# Substitutions in a nanobody against Lrub_2460

The target is the UPF0125 protein Lrub_2460 from Legionella.

Target sequence: MLFVIGPRPCMVNVEIIYMDDAGGVFHKKLTLPSGASVGDAVSQSQLYIQYPETQQLPLGIFSKPVTTATRLREGDRIEVYRPLTIDPKQKRRERAKHAGGRNRQRG

Starting nanobody, numbered sequentially along the chain: EVQLVESGGGLVQPGRSLTLSCAASGFTVRYTAMGWYRQAPGKQRELVAAIDSDGTNYADSVKGRFTISRDNAKNSIYLQMNSLRPEDTALYYCAAAKLPGLAALYWGQGTQVTVSS

Modelled complex:
Amino acid sequence: MLFVIGPRPCMVNVEIIYMDDAGGVFHKKLTLPSGASVGDAVSQSQLYIQYPETQQLPLGIFSKPVTTATRLREGDRIEVYRPLTIDPKQKRRERAKHAGGRNRQRG
Amino acid sequence: EVQLVESGGGLVQPGRSLTLSCAASGFTVRYTAMGWYRQAPGKQRELVAAIDSDGTNYADSVKGRFTISRDNAKNSIYLQMNSLRPEDTALYYCAAAKLPGLAALYWGQGTQVTVSS
């Protein structure tokens, strides 16, 4: 395996991905100056414009939490994490809508 | 301090045109994703058009009729609205994705567009 050894790049190539609750996907590739932050990438993308709910969601790179101040590296993929759902009752209602449910009404 | 000031709304007849303006201060529009939203009475706020350094995006309902643009020298964005329909009646808001902060999306006060005979 050969390592590429050369001058440090002036630009970094990164991407942002977000999957919403309805199965929609936001995927944006960006090229930014070396030294740019996660916040720079997000602010220059349409992420918050197209998905305003993402403003308060945590961010990560390769499954590790990051902040908007985190500096970007070549090839970084910024991920937007949805809140963990801890309500099994809500999961059950969504299945019922899909599968026709077990809505047996016996009063 | 970030401020967004919309202007250009009004009452127009169907089929006519309007241009909305959003003057930004406290940041440069050149490096900031921005957009136009609208909210009709009793409806949720919806994205109309968005712009960043790479391009634009439009709601299906306005494609071919509305054009978003940016003037970096005036630090402003615009929405050219052609072939207006009664269903375009709404309060139109300018929005900017500006970081850092607790609220990462900034809004203007809105400008009313009413399309009616």

All structures and binding outcomes here come from computational prediction, not from measurement.

Variant 1. The binder takes threonine in place of Ile51 in CDR2 and isoleucine in place of Ala96 in CDR3. The pair is far inferior by the score, so the starting design remains the running best. The original residues only graze the target's Gln46 and Ile49, respectively, yet the variant has no reliable pose. Such slight contacts do not explain the loss, and neither substitution can be blamed alone.

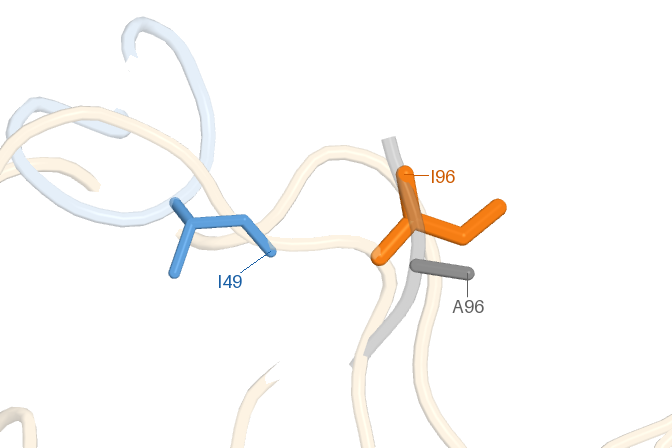
Isoleucine in place of Ala96 near target Ile49, with the old side chain gray, the new one orange and the target blue. Only one of the repeated predictions is pictured each time, with dashes for its possible hydrogen bonds; a bond that most other predictions lack is treated as absent in the text.

Variant 2. Phenylalanine in place of Tyr31 in CDR1, together with serine in place of Leu99 in CDR3, is predicted to be very damaging. Tyr31 only brushes the target's Ser43 and Gln44, whereas Leu99 rests against its Gly39, Val42 and Tyr48. No convincing complex emerges. A small polar serine may cover that hydrophobic patch poorly, though its effect is not isolated.

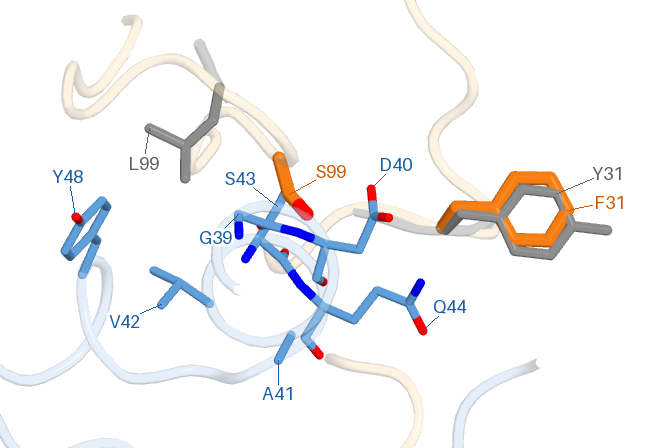
Serine in place of Leu99 and phenylalanine in place of Tyr31, with target Gly39, Val42, Gln44 and Tyr48.

Variant 3. With aspartate in place of Asn57 in CDR2, the design is greatly inferior by the score. Asn57 lies at the fringe of the target's Gln46 and Gln50, and the variant cannot be placed with confidence. Aspartate is similar in size, so its negative charge or its lack of a hydrogen-bond donor may be responsible.

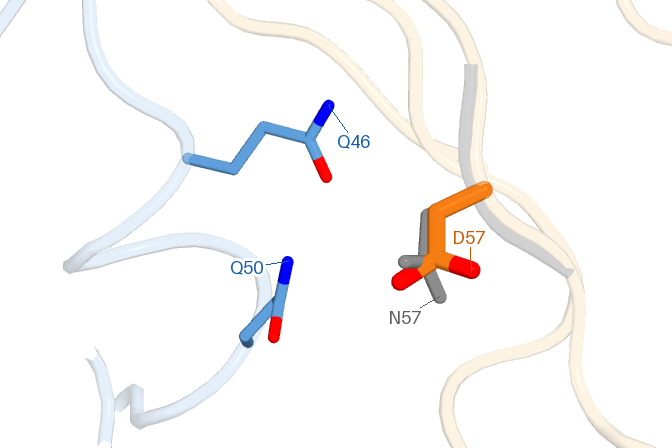
Aspartate in place of Asn57, near target Gln46 and Gln50.

Variant 4. Tyrosine in place of Ala33 in CDR1 is predicted to be severely damaging. Ala33 forms a backbone-to-backbone hydrogen bond with the target's Ser43 and nestles against its Ser45 and Gln46. With tyrosine the pose becomes uncertain, probably because chains this close leave no room for a ring.

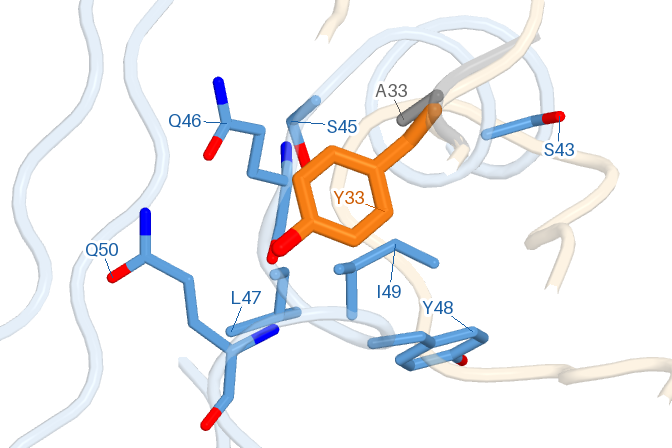
Tyrosine in place of Ala33, with target Ser43 and Ser45 through Gln50.

Variant 5. Glutamine in place of Ala50 in CDR2 is far inferior by the score. The alanine's methyl group sits against the target's Gln46, and the variant yields no dependable arrangement. The longer side chain probably crowds a snug contact.

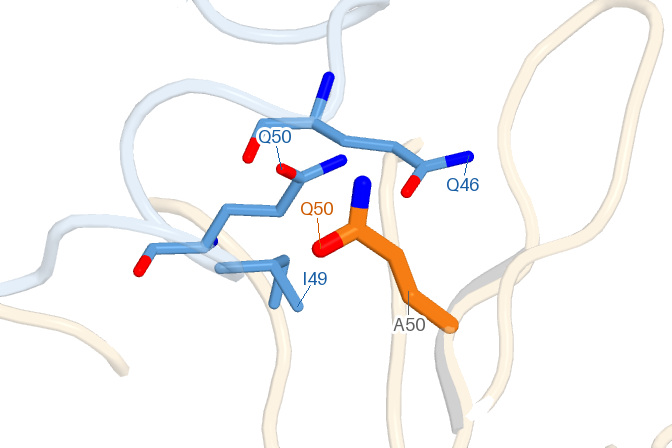
Glutamine in place of Ala50, beside target Gln46, Ile49 and Gln50.

Variant 6. The binder takes aspartate in place of Gly55 in CDR2 and valine in place of Ala103 in CDR3. The pair is predicted to be highly advantageous and gives the new running best. Both old residues hardly reach the target. Asp55 now forms a salt bridge with the target's Lys28 and a backbone hydrogen bond to its Gln46, while Val103 covers its Gly39, Val42, Ser43 and Tyr48. Elsewhere in the binder, Asn57 gains a hydrogen bond to target Gln46, and Leu99 gives up target Gly39 and Val42. Charge pairing and hydrophobic packing may both help, but their shares cannot be separated.

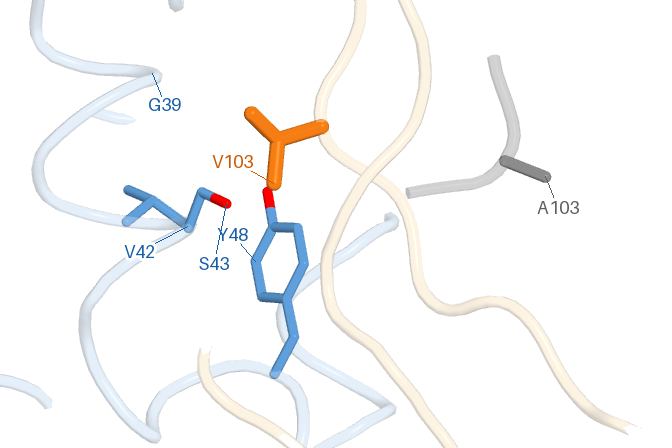
Valine in place of Ala103, with target Gly39, Val42, Ser43 and Tyr48.

Variant 7. Aspartate in place of Asn57, now on the new running best, is far inferior by the score. Here Asn57 hydrogen-bonds to the target's Gln46, and the variant has no trustworthy pose. Since this substitution also fares badly without that bond, another negative charge in an already acidic loop may be the common cause.

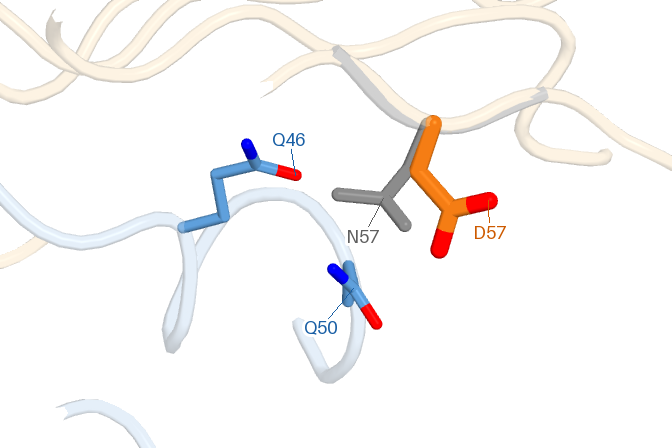
Aspartate in place of Asn57, shown with target Gln46 and Gln50.

Variant 8. Serine in place of Tyr31 is predicted to be very damaging. In the running best, Tyr31 leans on the target's Gln44; with serine, the complex is no longer well defined. A broad ring can lie along a glutamine side chain, and serine is probably too short to replace that surface.

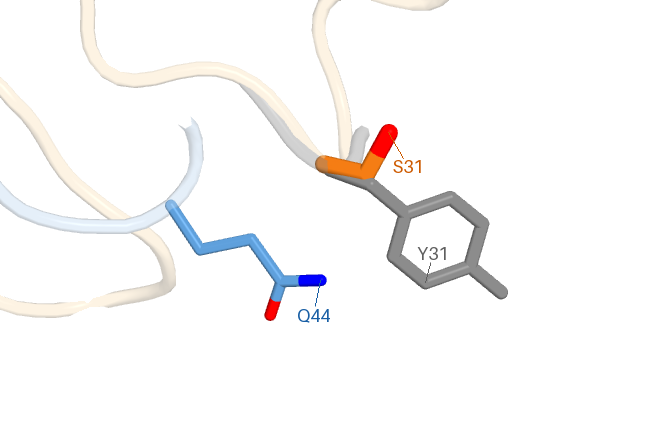
Serine in place of Tyr31, near target Gln44.

Variant 9. Valine in place of Lys98 in CDR3 is superior by the score and is carried forward. Either residue only skims the target's Ser43, but the binder's neighboring Leu99 gains contact with target Gly39 and Asp40. The benefit therefore seems indirect, perhaps because a branched side chain restricts the shape of the loop.

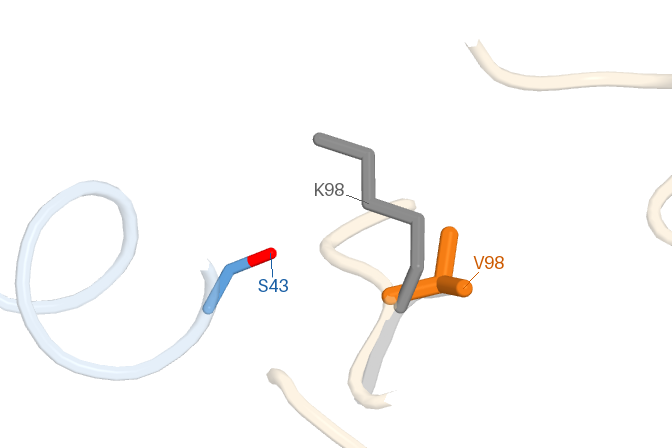
Valine in place of Lys98, near target Ser43.

Variant 10. Arginine in place of Ala104 in CDR3 is predicted to be tolerated, with no clear gain, and is not kept. By now Ala104 makes only marginal contact with the target's Tyr48 and Gln55, and arginine merely brushes Gln55. Its length and charge apparently find no partner.

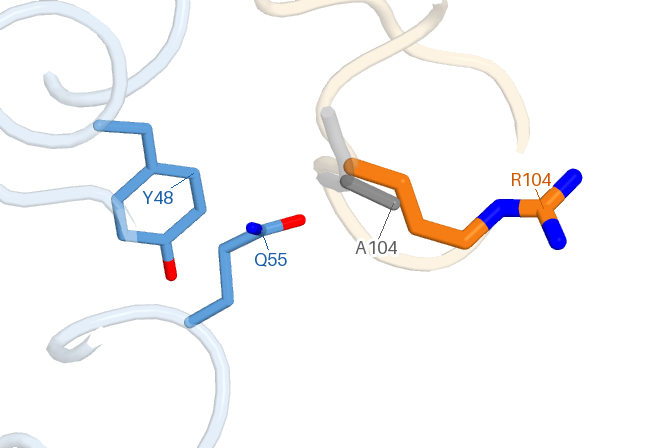
Arginine in place of Ala104, with target Tyr48 and Gln55.

Variant 11. Lysine in place of Ala50 makes the design far inferior by the score. Alanine's close fit against the target's Gln46 gives way to an unreliable pose. Neutral glutamine and charged lysine fare alike here, which points to size more than charge.

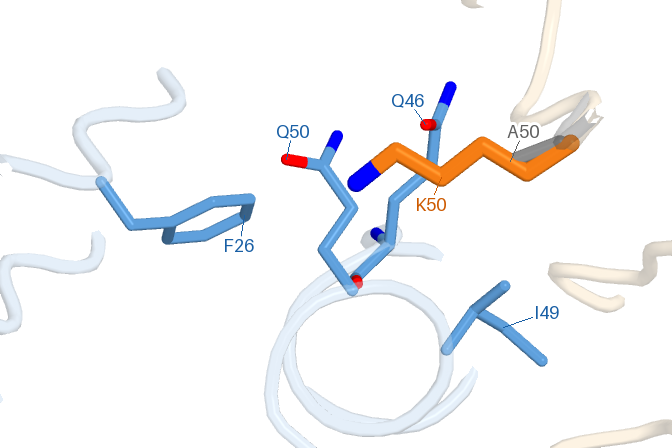
Lysine in place of Ala50, with target Phe26, Gln46, Ile49 and Gln50.

Variant 12. Glycine in place of Ala104 is about level by the score, leaving the running best unchanged. Like alanine, glycine only grazes the target's Tyr48 and Gln55. With both arginine and glycine accepted, this side chain appears to matter little.

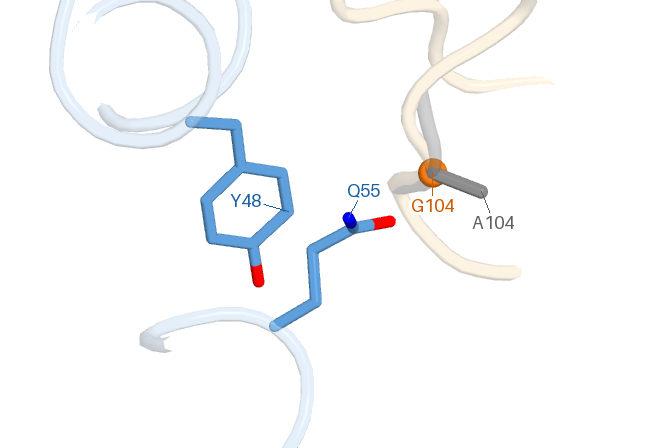
Glycine in place of Ala104, near target Tyr48 and Gln55.

Variant 13. Threonine in place of Val98 is predicted to be tolerated without benefit, so valine stays. Both scarcely meet the target's Ser43, and their shared branched shape may explain the similar result. The binder's Leu105 loses its packing against target Ile49 and Gln55, at no evident cost.

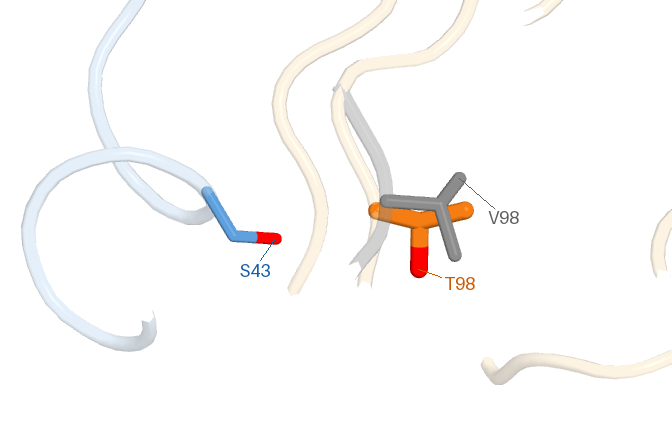
Threonine in place of Val98, beside target Ser43.

Variant 14. Histidine in place of Leu105 in CDR3 is predicted to be severely damaging. Leu105 fits among the target's Tyr48, Ile49, Pro52 and Gln55, and its backbone hydrogen-bonds to Gln55. The variant has no credible pose. A flat, polar ring is probably a poor match for this largely hydrophobic surface.

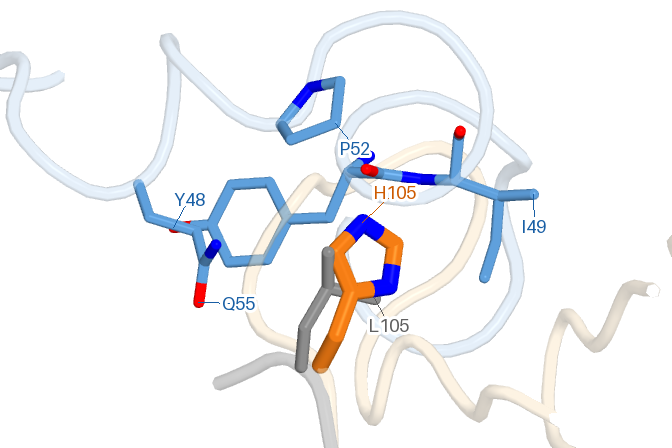
Histidine in place of Leu105, among target Tyr48, Ile49, Pro52 and Gln55.

Variant 15. With glutamine in place of Asp52 in CDR2, the design is greatly inferior by the score. Asp52 forms a salt bridge with the target's Lys28 and both touches and hydrogen-bonds to its Gln46. The variant's placement is uncertain. Glutamine removes the charge and lengthens the side chain, and either could matter.

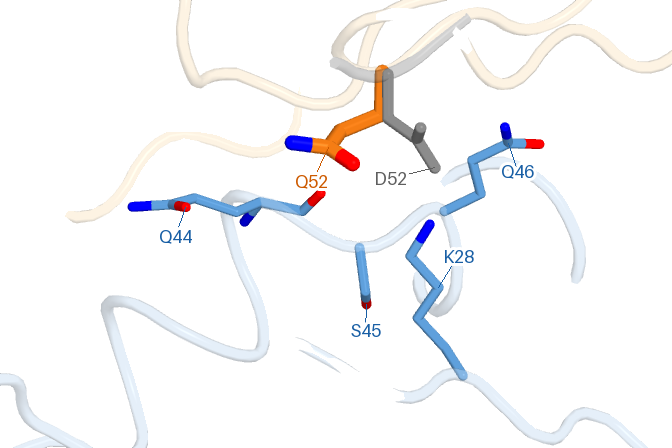
Glutamine in place of Asp52, with target Lys28, Gln44, Ser45 and Gln46.

Variant 16. Arginine in place of Pro100 in CDR3 is predicted to be advantageous and joins the running best. Neither residue holds a consistent target contact, but the binder's Gly101 gains a backbone hydrogen bond to target Thr68. Removing proline's rigid ring may let the loop reach it, so arginine's charge need not be the reason.

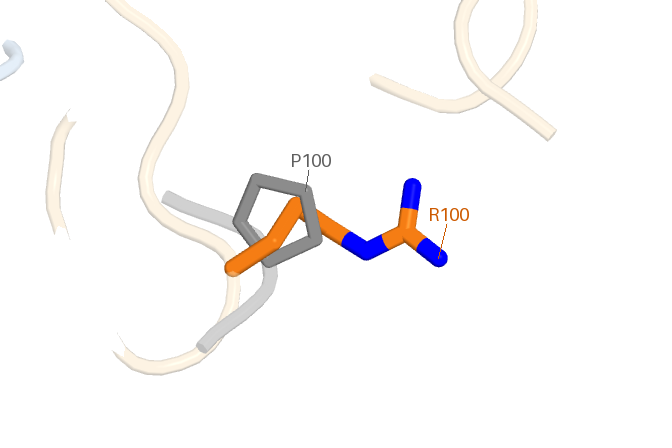
Arginine in place of Pro100, with no target residue near enough to draw.

Variant 17. Glutamate in place of Asp52 is inferior by the score and is not kept. It retains the salt bridge to the target's Lys28 and lies against its Gln44, Ser45 and Gln46. However, the hydrogen bond to Gln46 disappears, as does the bridge from the binder's Asp54 to Lys28. The setback is milder than with glutamine, suggesting that charge and length both count.

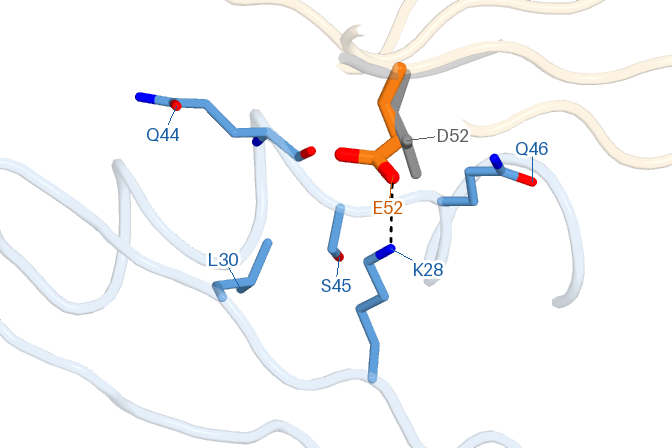
Glutamate in place of Asp52, with target Lys28, Leu30 and Gln44 through Gln46.

The best design overall is variant 16, far superior to the start by the score and with a confidently predicted interface. It carries the new residues Asp55, Val98, Arg100 and Val103.

Final sequence: EVQLVESGGGLVQPGRSLTLSCAASGFTVRYTAMGWYRQAPGKQRELVAAIDSDDTNYADSVKGRFTISRDNAKNSIYLQMNSLRPEDTALYYCAAAVLRGLVALYWGQGTQVTVSS

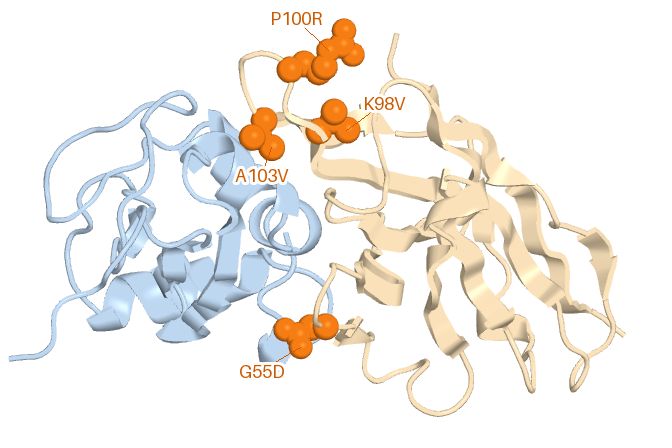
The whole final complex, with the target pale blue, the binder pale orange and side chains that differ from the start as orange spheres.

The predictions favor a binder that meets the target's Lys28 with short acidic side chains at positions 52, 54 and 55. Around the target's Gln46, they favor small residues at binder positions 33 and 50 and a neutral asparagine at 57, with the binder's Tyr31 against target Gln44. The framework's Tyr37 and Leu47 contact target Ile49 and Gln50, although no variant tests them.

In CDR3, the favored side chains are aliphatic: Leu99, Val103 and Leu105 cover the target surface running from Gly39 through Tyr48 to Pro52. Valine or threonine at 98 and arginine at 100 seem to help through loop shape, while position 104 is permissive. The predictions argue against bulk at 33 or 50, a longer or neutral residue at 52, aspartate at 57, serine at 31 and histidine at 105.